A single tryptophan sits among the helices of a Planktosalinus protein annotated as a sensor of an ECF-type sigma factor. That protein, possibly just one domain of it, was the target for a 63-residue minibinder. All structures and binding effects here were computed, not measured.

Target: MKKTTILFILALSVVSIGFGQKKSHDEIKALKTAFITQQLELTSSEAEKFWPVYNSYDSEIHKLRKEYRDHVKTAFEGDMDTVSQQDAAEILQHIKQHREKENRLETQLESDLVKQLGAKRVLKLKKAEYDFKMQLLKKYRGRKK

Starting binder: MSEKQKEILKALKKLLRFLEKLIERVSKKDDPDSKELKSILTIAIRYIRIMIKQLERSDKNDN

Backbone model:
Amino acid sequence: MKKTTILFILALSVVSIGFGQKKSHDEIKALKTAFITQQLELTSSEAEKFWPVYNSYDSEIHKLRKEYRDHVKTAFEGDMDTVSQQDAAEILQHIKQHREKENRLETQLESDLVKQLGAKRVLKLKKAEYDFKMQLLKKYRGRKK
Amino acid sequence: MSEKQKEILKALKKLLRFLEKLIERVSKKDDPDSKELKSILTIAIRYIRIMIKQLERSDKNDN
């Protein structure tokens, strides 16, 4: 296990997940920023250009996921036996549109970042995102036990 | 302090110095994207400092 991964195990021990949604999002975003910065070994000039682009995408996807959650999850919490065929079709169309919007945002970000940093650095970014997610999941499971 | 803890502490301090330089450069800009990044970096720096202090306190308590 790399020593930088151990760094993030310690970082997650400081994160309070029980705070309000806004604080929890801001805290996770800050830790993710620190982790990705370290993993990509960005120069200061690169980081100044990278982070505004990445953060703009992250903000858009966060907003999109919140909108999806508010509209579709309310429908799922309702009584499925009372949902009409027309309402079900409209909900399915909304789900499809959400998936398409997320894919477009991801494709756009990848294209922009490949132009900025090259494909190898973007692949490293995807690995860092995966590793960060896995560290969060491990911390959450440990706290539940 | 163990060898592992010393290496973690060194890595955290190196990361802190980098983030402090980055926030200094970003703070010179007033556009909305730079203001957002400054806010994120402020929180990140705070947590990195807390982690450093916790590791240094753990070393003292073990003595």

In the starting model, the binder's second helix rested Leu37 against that tryptophan, Trp51, while its first helix reached from target Leu7 to Glu48. Each mutant was built on the template, meaning the best design so far, and compared with it.

## Leu22 to Thr

Binder Leu22 to Thr was predicted to reduce affinity sharply. This first-helix leucine had packed against target Ala47, and with the shorter, more polar threonine the model could not place the binder reliably. In this setting, the interface seemed to depend on that nonpolar contact.

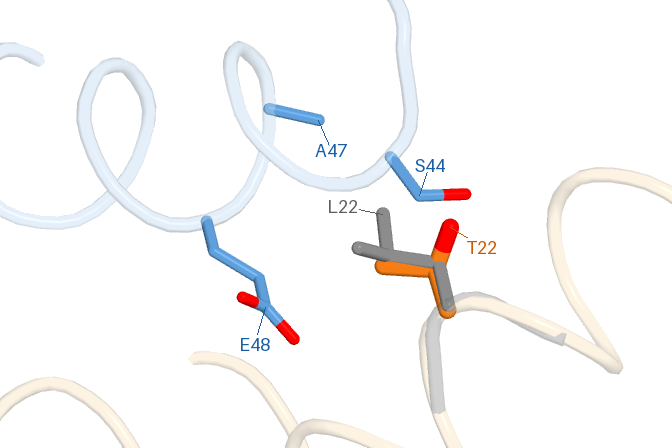
Leu22 to Thr, overlaid on the earlier pose near target Ser44, Ala47 and Glu48, with the old side chain gray, the new one orange and target residues blue. Here and below, any dashes link polar atoms that lie close in one sampled model; the text counts only contacts that most of the models share.

## Lys4 to Glu, Leu41 to Asn, Met51 to Pro

By the model's reckoning, this triple mutant was a far weaker binder, with no dependable pose. Binder Lys4 and Leu41 had only grazed the target, whereas Met51 had packed on target Ala11. Proline disrupts helices, making it a plausible culprit, but it was not tested alone.

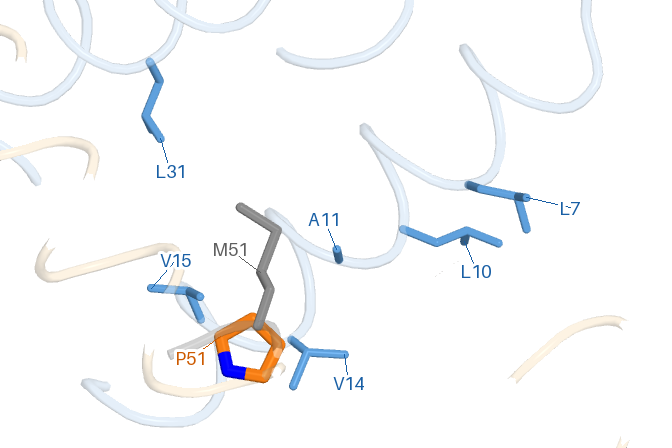
Met51 to Pro, with target Leu7, Ala11, Val14 and Leu31.

## Glu7 to Trp, Leu12 to Phe

These two first-helix mutations brought a predicted loss of affinity and left the pose uncertain. Binder Glu7 had only brushed target Lys3, and Leu12 had no stable partner, so the old contacts do not explain why the aromatic pair did worse.

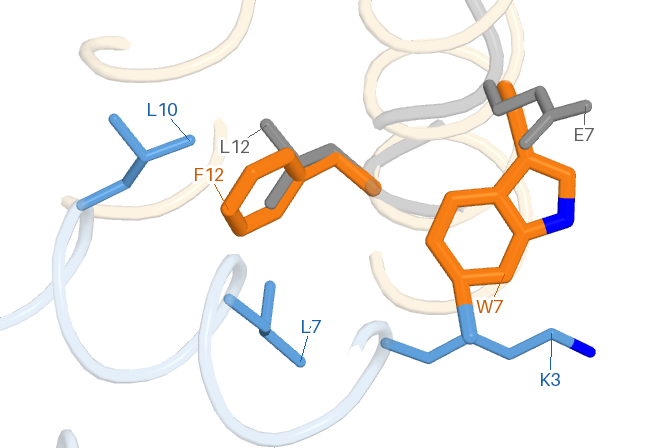
Glu7 to Trp and Leu12 to Phe, with target Lys3, Leu7 and Leu10.

## Arg25 to His, Glu36 to Asn, Met51 to Trp

This mutant's modelled binding fell far short of the template's, and no clear pose emerged. Binder Arg25 had formed a salt bridge with target Glu48, and binder Glu36 another with target Lys29. Giving up those charges could have been costly, as could crowding target Ala11 with an indole ring.

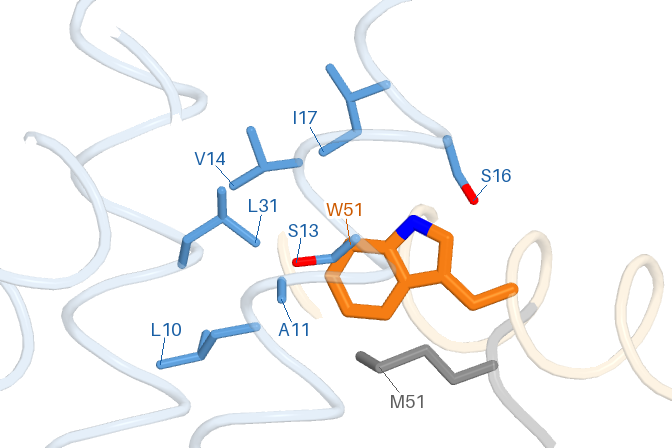
Met51 to Trp, with target Leu10, Ala11, Val14 and Leu31.

## Leu22 to Glu

The prediction for Leu22 to Glu was a severe impairment, again without a trustworthy pose. A carboxylate is a poor partner for the methyl group of target Ala47, and nearby target Glu48 may have repelled it.

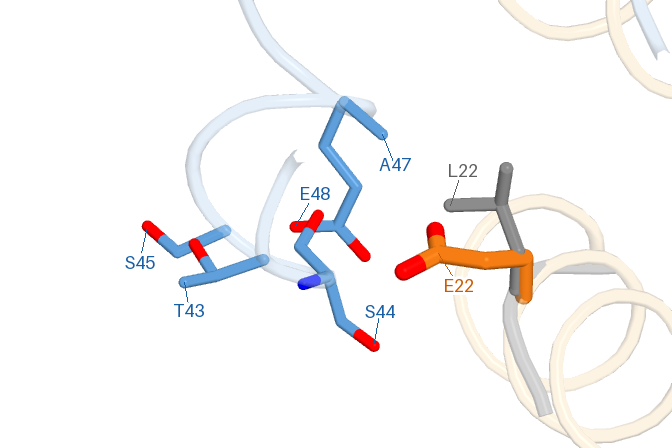
Leu22 to Glu, overlaid on the earlier pose near target Ser44, Ala47 and Glu48.

## Ala44 to Arg, Ile50 to Lys

With these second-helix mutations, predicted affinity declined steeply and the binder found no settled position. Binder Ala44 had packed against target Ala30, while Ile50 had no consistent contact. An alanine-to-alanine fit probably leaves little room for arginine, though the lysine may have contributed.

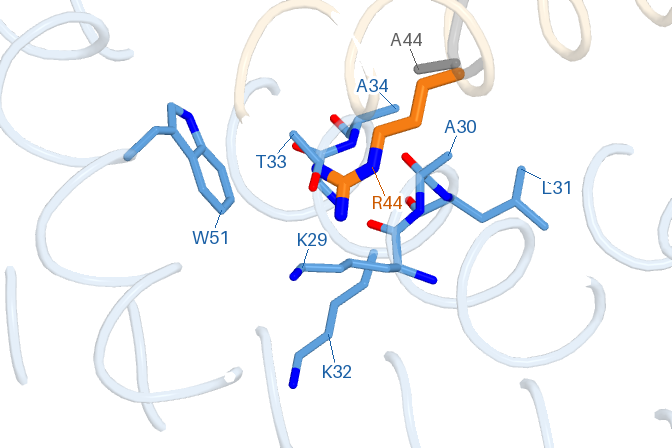
Ala44 to Arg, overlaid on the earlier pose near target Ala30, Thr33 and Ala34.

## Val26 to Glu

Val26 to Glu came out as strongly affinity-reducing in the model, which gave no reliable pose. The valine, late in the binder's first helix, had just skimmed target Glu48. Bringing like charges together is a likelier cause than losing so light a contact.

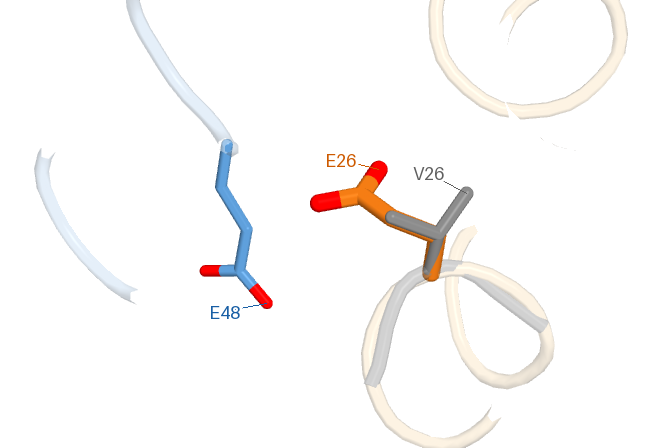
Val26 to Glu, overlaid on the earlier pose beside target Glu48.

## Ile40 to Gln

The model rated Ile40 to Gln about as good a binder as the template. In the second helix, isoleucine had packed on target Lys29 and Thr33, while glutamine instead hydrogen-bonded to target Asn55. The trade appeared even, and the starting design remained the template.

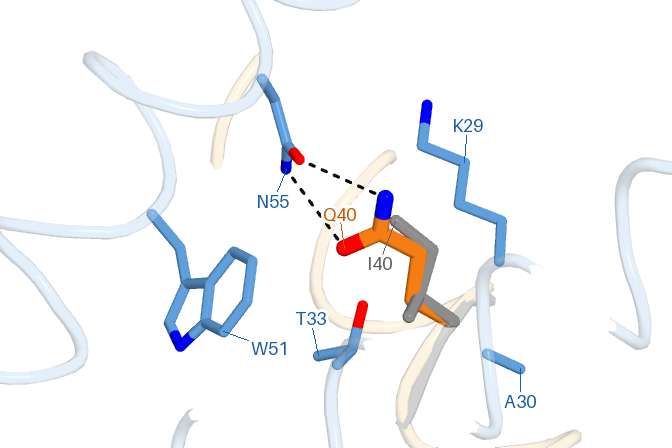
Ile40 to Gln, with target Lys29, Thr33 and Asn55.

## Ala11 to Lys

Ala11 to Lys showed a gain in predicted affinity and became the template. The first-helix alanine had no lasting contact, but lysine reached target Lys3. Since both are positive, any benefit from that contact presumably came from packing their hydrocarbon stems.

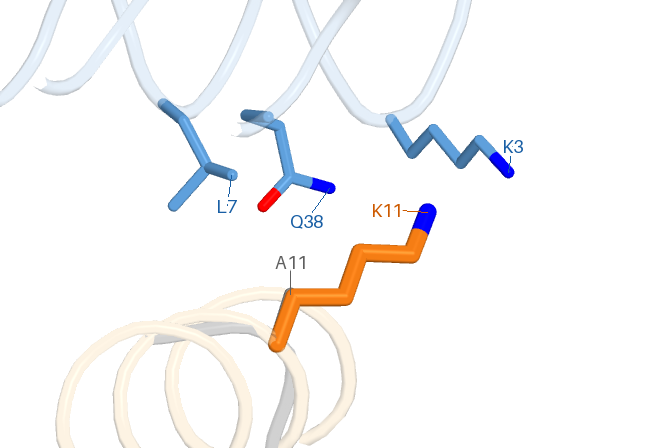
Ala11 to Lys, with target Lys3, Leu7 and Gln38.

## Leu22 to Thr, with Lys11 in place

On the new template, Leu22 to Thr underperformed badly in predicted binding. Removing the leucine from target Ala47 once more left the pose unresolved, so binder Lys11 did not compensate.

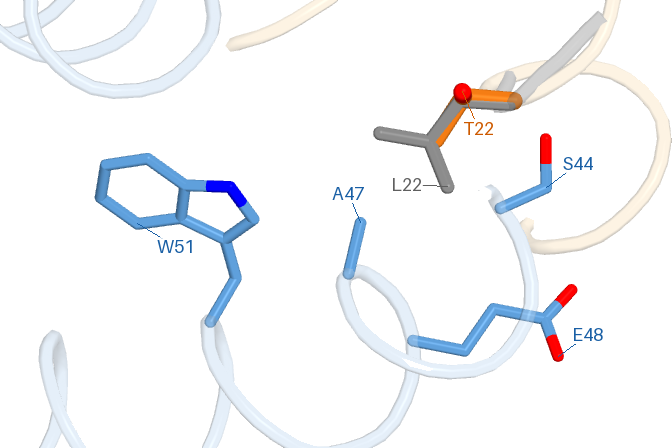
Leu22 to Thr, overlaid on the earlier pose near target Ser44, Ala47 and Trp51.

## Lys21 to Glu

Lys21 to Glu was a probable improvement in the model and was carried forward. The first-helix lysine had hardly met target Ser44, whereas glutamate hydrogen-bonded to it. Carboxylates make good acceptors for serine, which may explain the gain, although binder Leu15 also picked up packing on target Phe8.

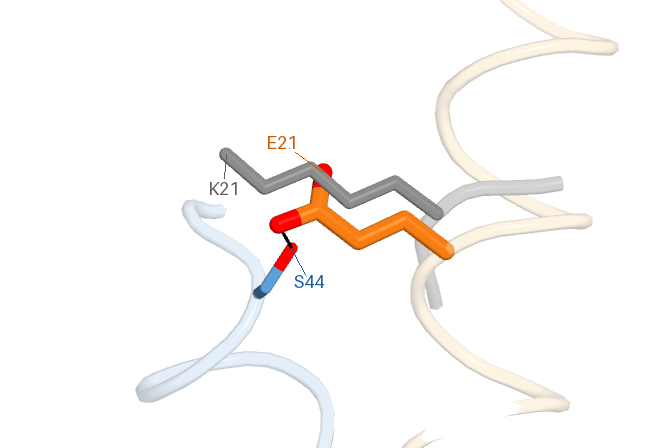
Lys21 to Glu, with target Ser44.

## Asp33 to Ala, Tyr47 to Leu

For this second-helix pair, predicted affinity improved, and both mutations joined the template. Binder Asp33 had packed on target Pro52, which alanine only grazed. Leu47 kept the tyrosine's packing on target Glu27 and Leu31, but lost its contact with Val15 and its hydrogen bond to Glu27. Binder Leu15 and Leu19 also let go of target Thr37. These losses do not explain the gain, and neither mutation can be credited separately.

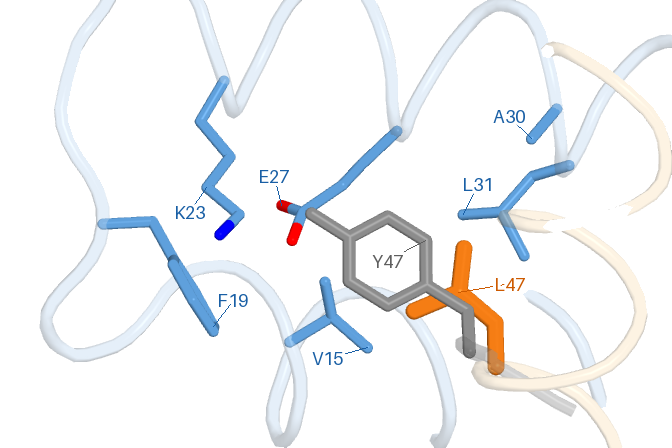
Tyr47 to Leu, with target Val15, Glu27 and Leu31.

## Leu15 to Pro

The model marked Leu15 to Pro as heavily affinity-reducing. The leucine had packed on target Ala34 and Gln38, while proline made only glancing contact with Leu7 and Gln38. Lacking a backbone amide hydrogen, it probably also distorted the middle of the binder's first helix.

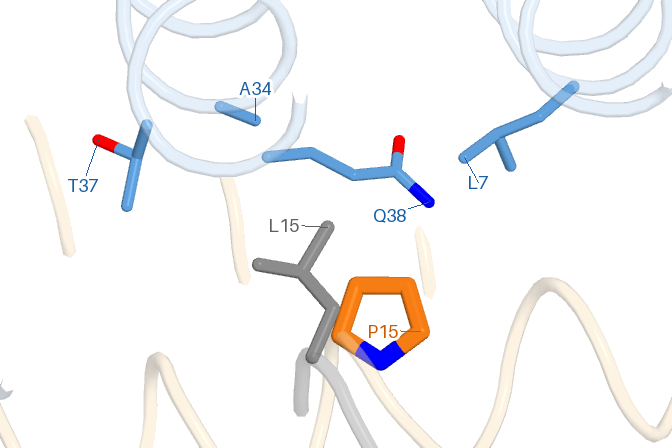
Leu15 to Pro, with target Leu7, Ala34 and Gln38.

## Phe18 to Thr, Leu22 to Thr, Ile40 to Gln

This triple mutant was predicted to be a stronger binder and became the template. Binder Phe18 had spread across target Thr37, Leu42, Thr43, Ser44 and Ala47, a patch that Thr18 scarcely touched. Thr22 packed on target Ser44 and Ala47, and Gln40 hydrogen-bonded to target Thr33 and Asn55. Elsewhere, binder Leu15 and Leu19 regained target Thr37, and Arg25 added a hydrogen bond to target Ser44.

Thr22 had twice fared badly alone, and Gln40 had been neutral. Perhaps removing the bulky ring let the first helix settle where threonine could reach Ala47, but the template had changed too, and no mutant isolated the cause.

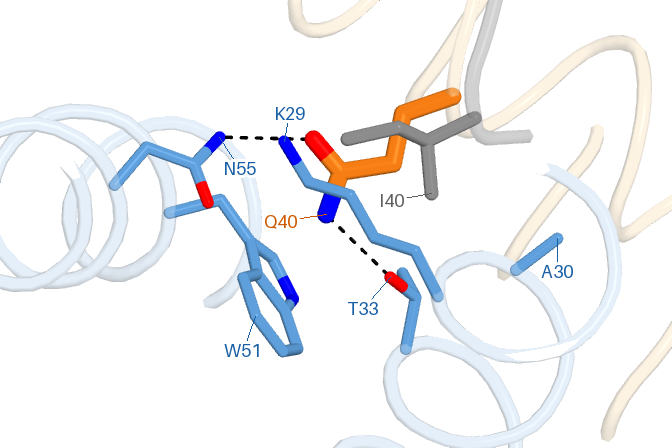
Ile40 to Gln, with target Thr33, Trp51 and Asn55.

## Thr18 to Val

In comparison with the template, Thr18 to Val showed essentially no change in predicted affinity and was not kept. Both side chains merely brushed target Thr37 and the Leu42 to Ser44 stretch, suggesting that the threonine hydroxyl contributed little.

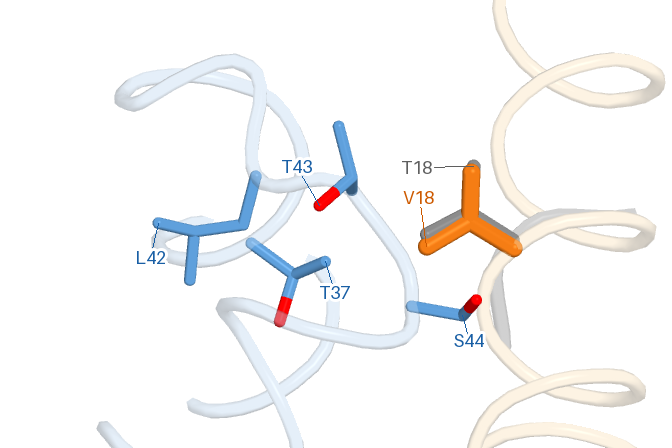
Thr18 to Val, with target Thr37, Leu42, Thr43 and Ser44.

## Thr18 to Ile, Gln40 to Thr, Ile50 to Met

This mutant's modelled binding roughly paralleled the template's, so the template stayed. Binder Ile18 packed on target Thr43, and Thr40 swapped glutamine's hydrogen bonds for packing on target Lys29, Ala30 and Thr33. Met50 lost the isoleucine's contact with target Phe19. Gains and losses may have cancelled.

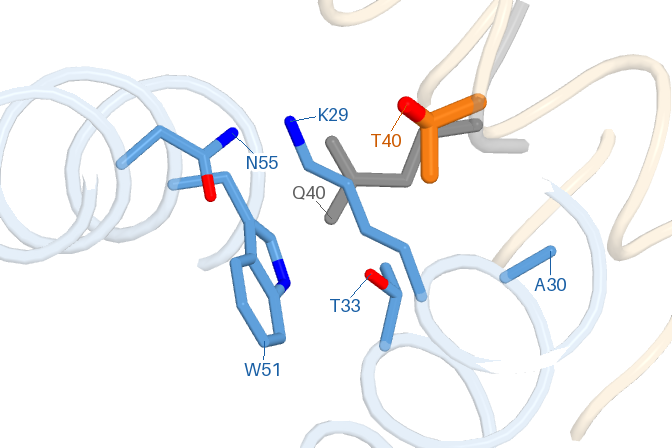
Gln40 to Thr, with target Lys29, Ala30, Thr33 and Asn55.

## What this target wants

The best design carried Ala11 to Lys, Phe18 to Thr, Lys21 to Glu, Leu22 to Thr, Asp33 to Ala, Ile40 to Gln and Tyr47 to Leu. It was predicted to bind far better than the start, with a confidently modelled interface.

Final binder: MSEKQKEILKKLKKLLRTLEETIERVSKKDDPASKELKSQLTIAIRLIRIMIKQLERSDKNDN

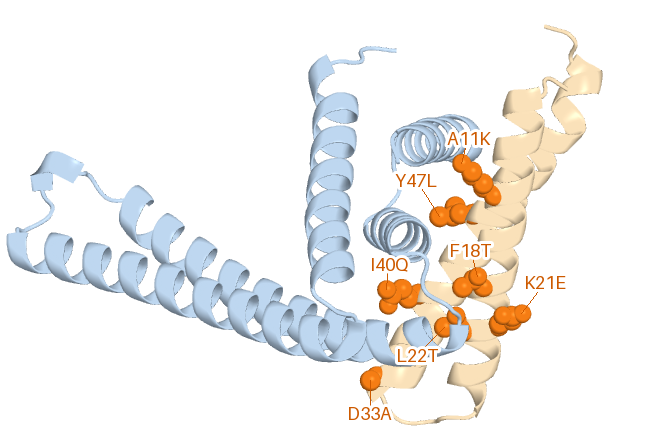
The final complex, with the target pale blue, the binder pale orange and the side chains that differ from the start as orange spheres.

The predictions favor two intact helices presenting mostly aliphatic side chains. In the final model, binder Leu15 lay on target Ala34, Thr37 and Gln38, Leu37 on Trp51 and Pro52, Ala44 on Ala30, Leu47 on Glu27 and Leu31, and Met51 on Ala11. Complementary charges accompanied this packing: binder Arg25 and Lys29 paired with target Glu48, and binder Glu36 with target Lys29. Binder Lys11 and Glu21 were each favored on arrival, though their new contacts did not stand out in the final model.

Binder position 22 appears to need an uncharged side chain that reaches target Ala47, with threonine succeeding only alongside other changes. Position 40 accepted either packing or hydrogen bonding near target Thr33, and position 18 ultimately tolerated threonine, valine or isoleucine. The predictions argue against proline within the helices and against glutamate at binder positions 22 and 26, near target Glu48. Less firmly, since these mutations came in groups, they discourage extra bulk at binder positions 44 and 51 and giving up the salt bridges.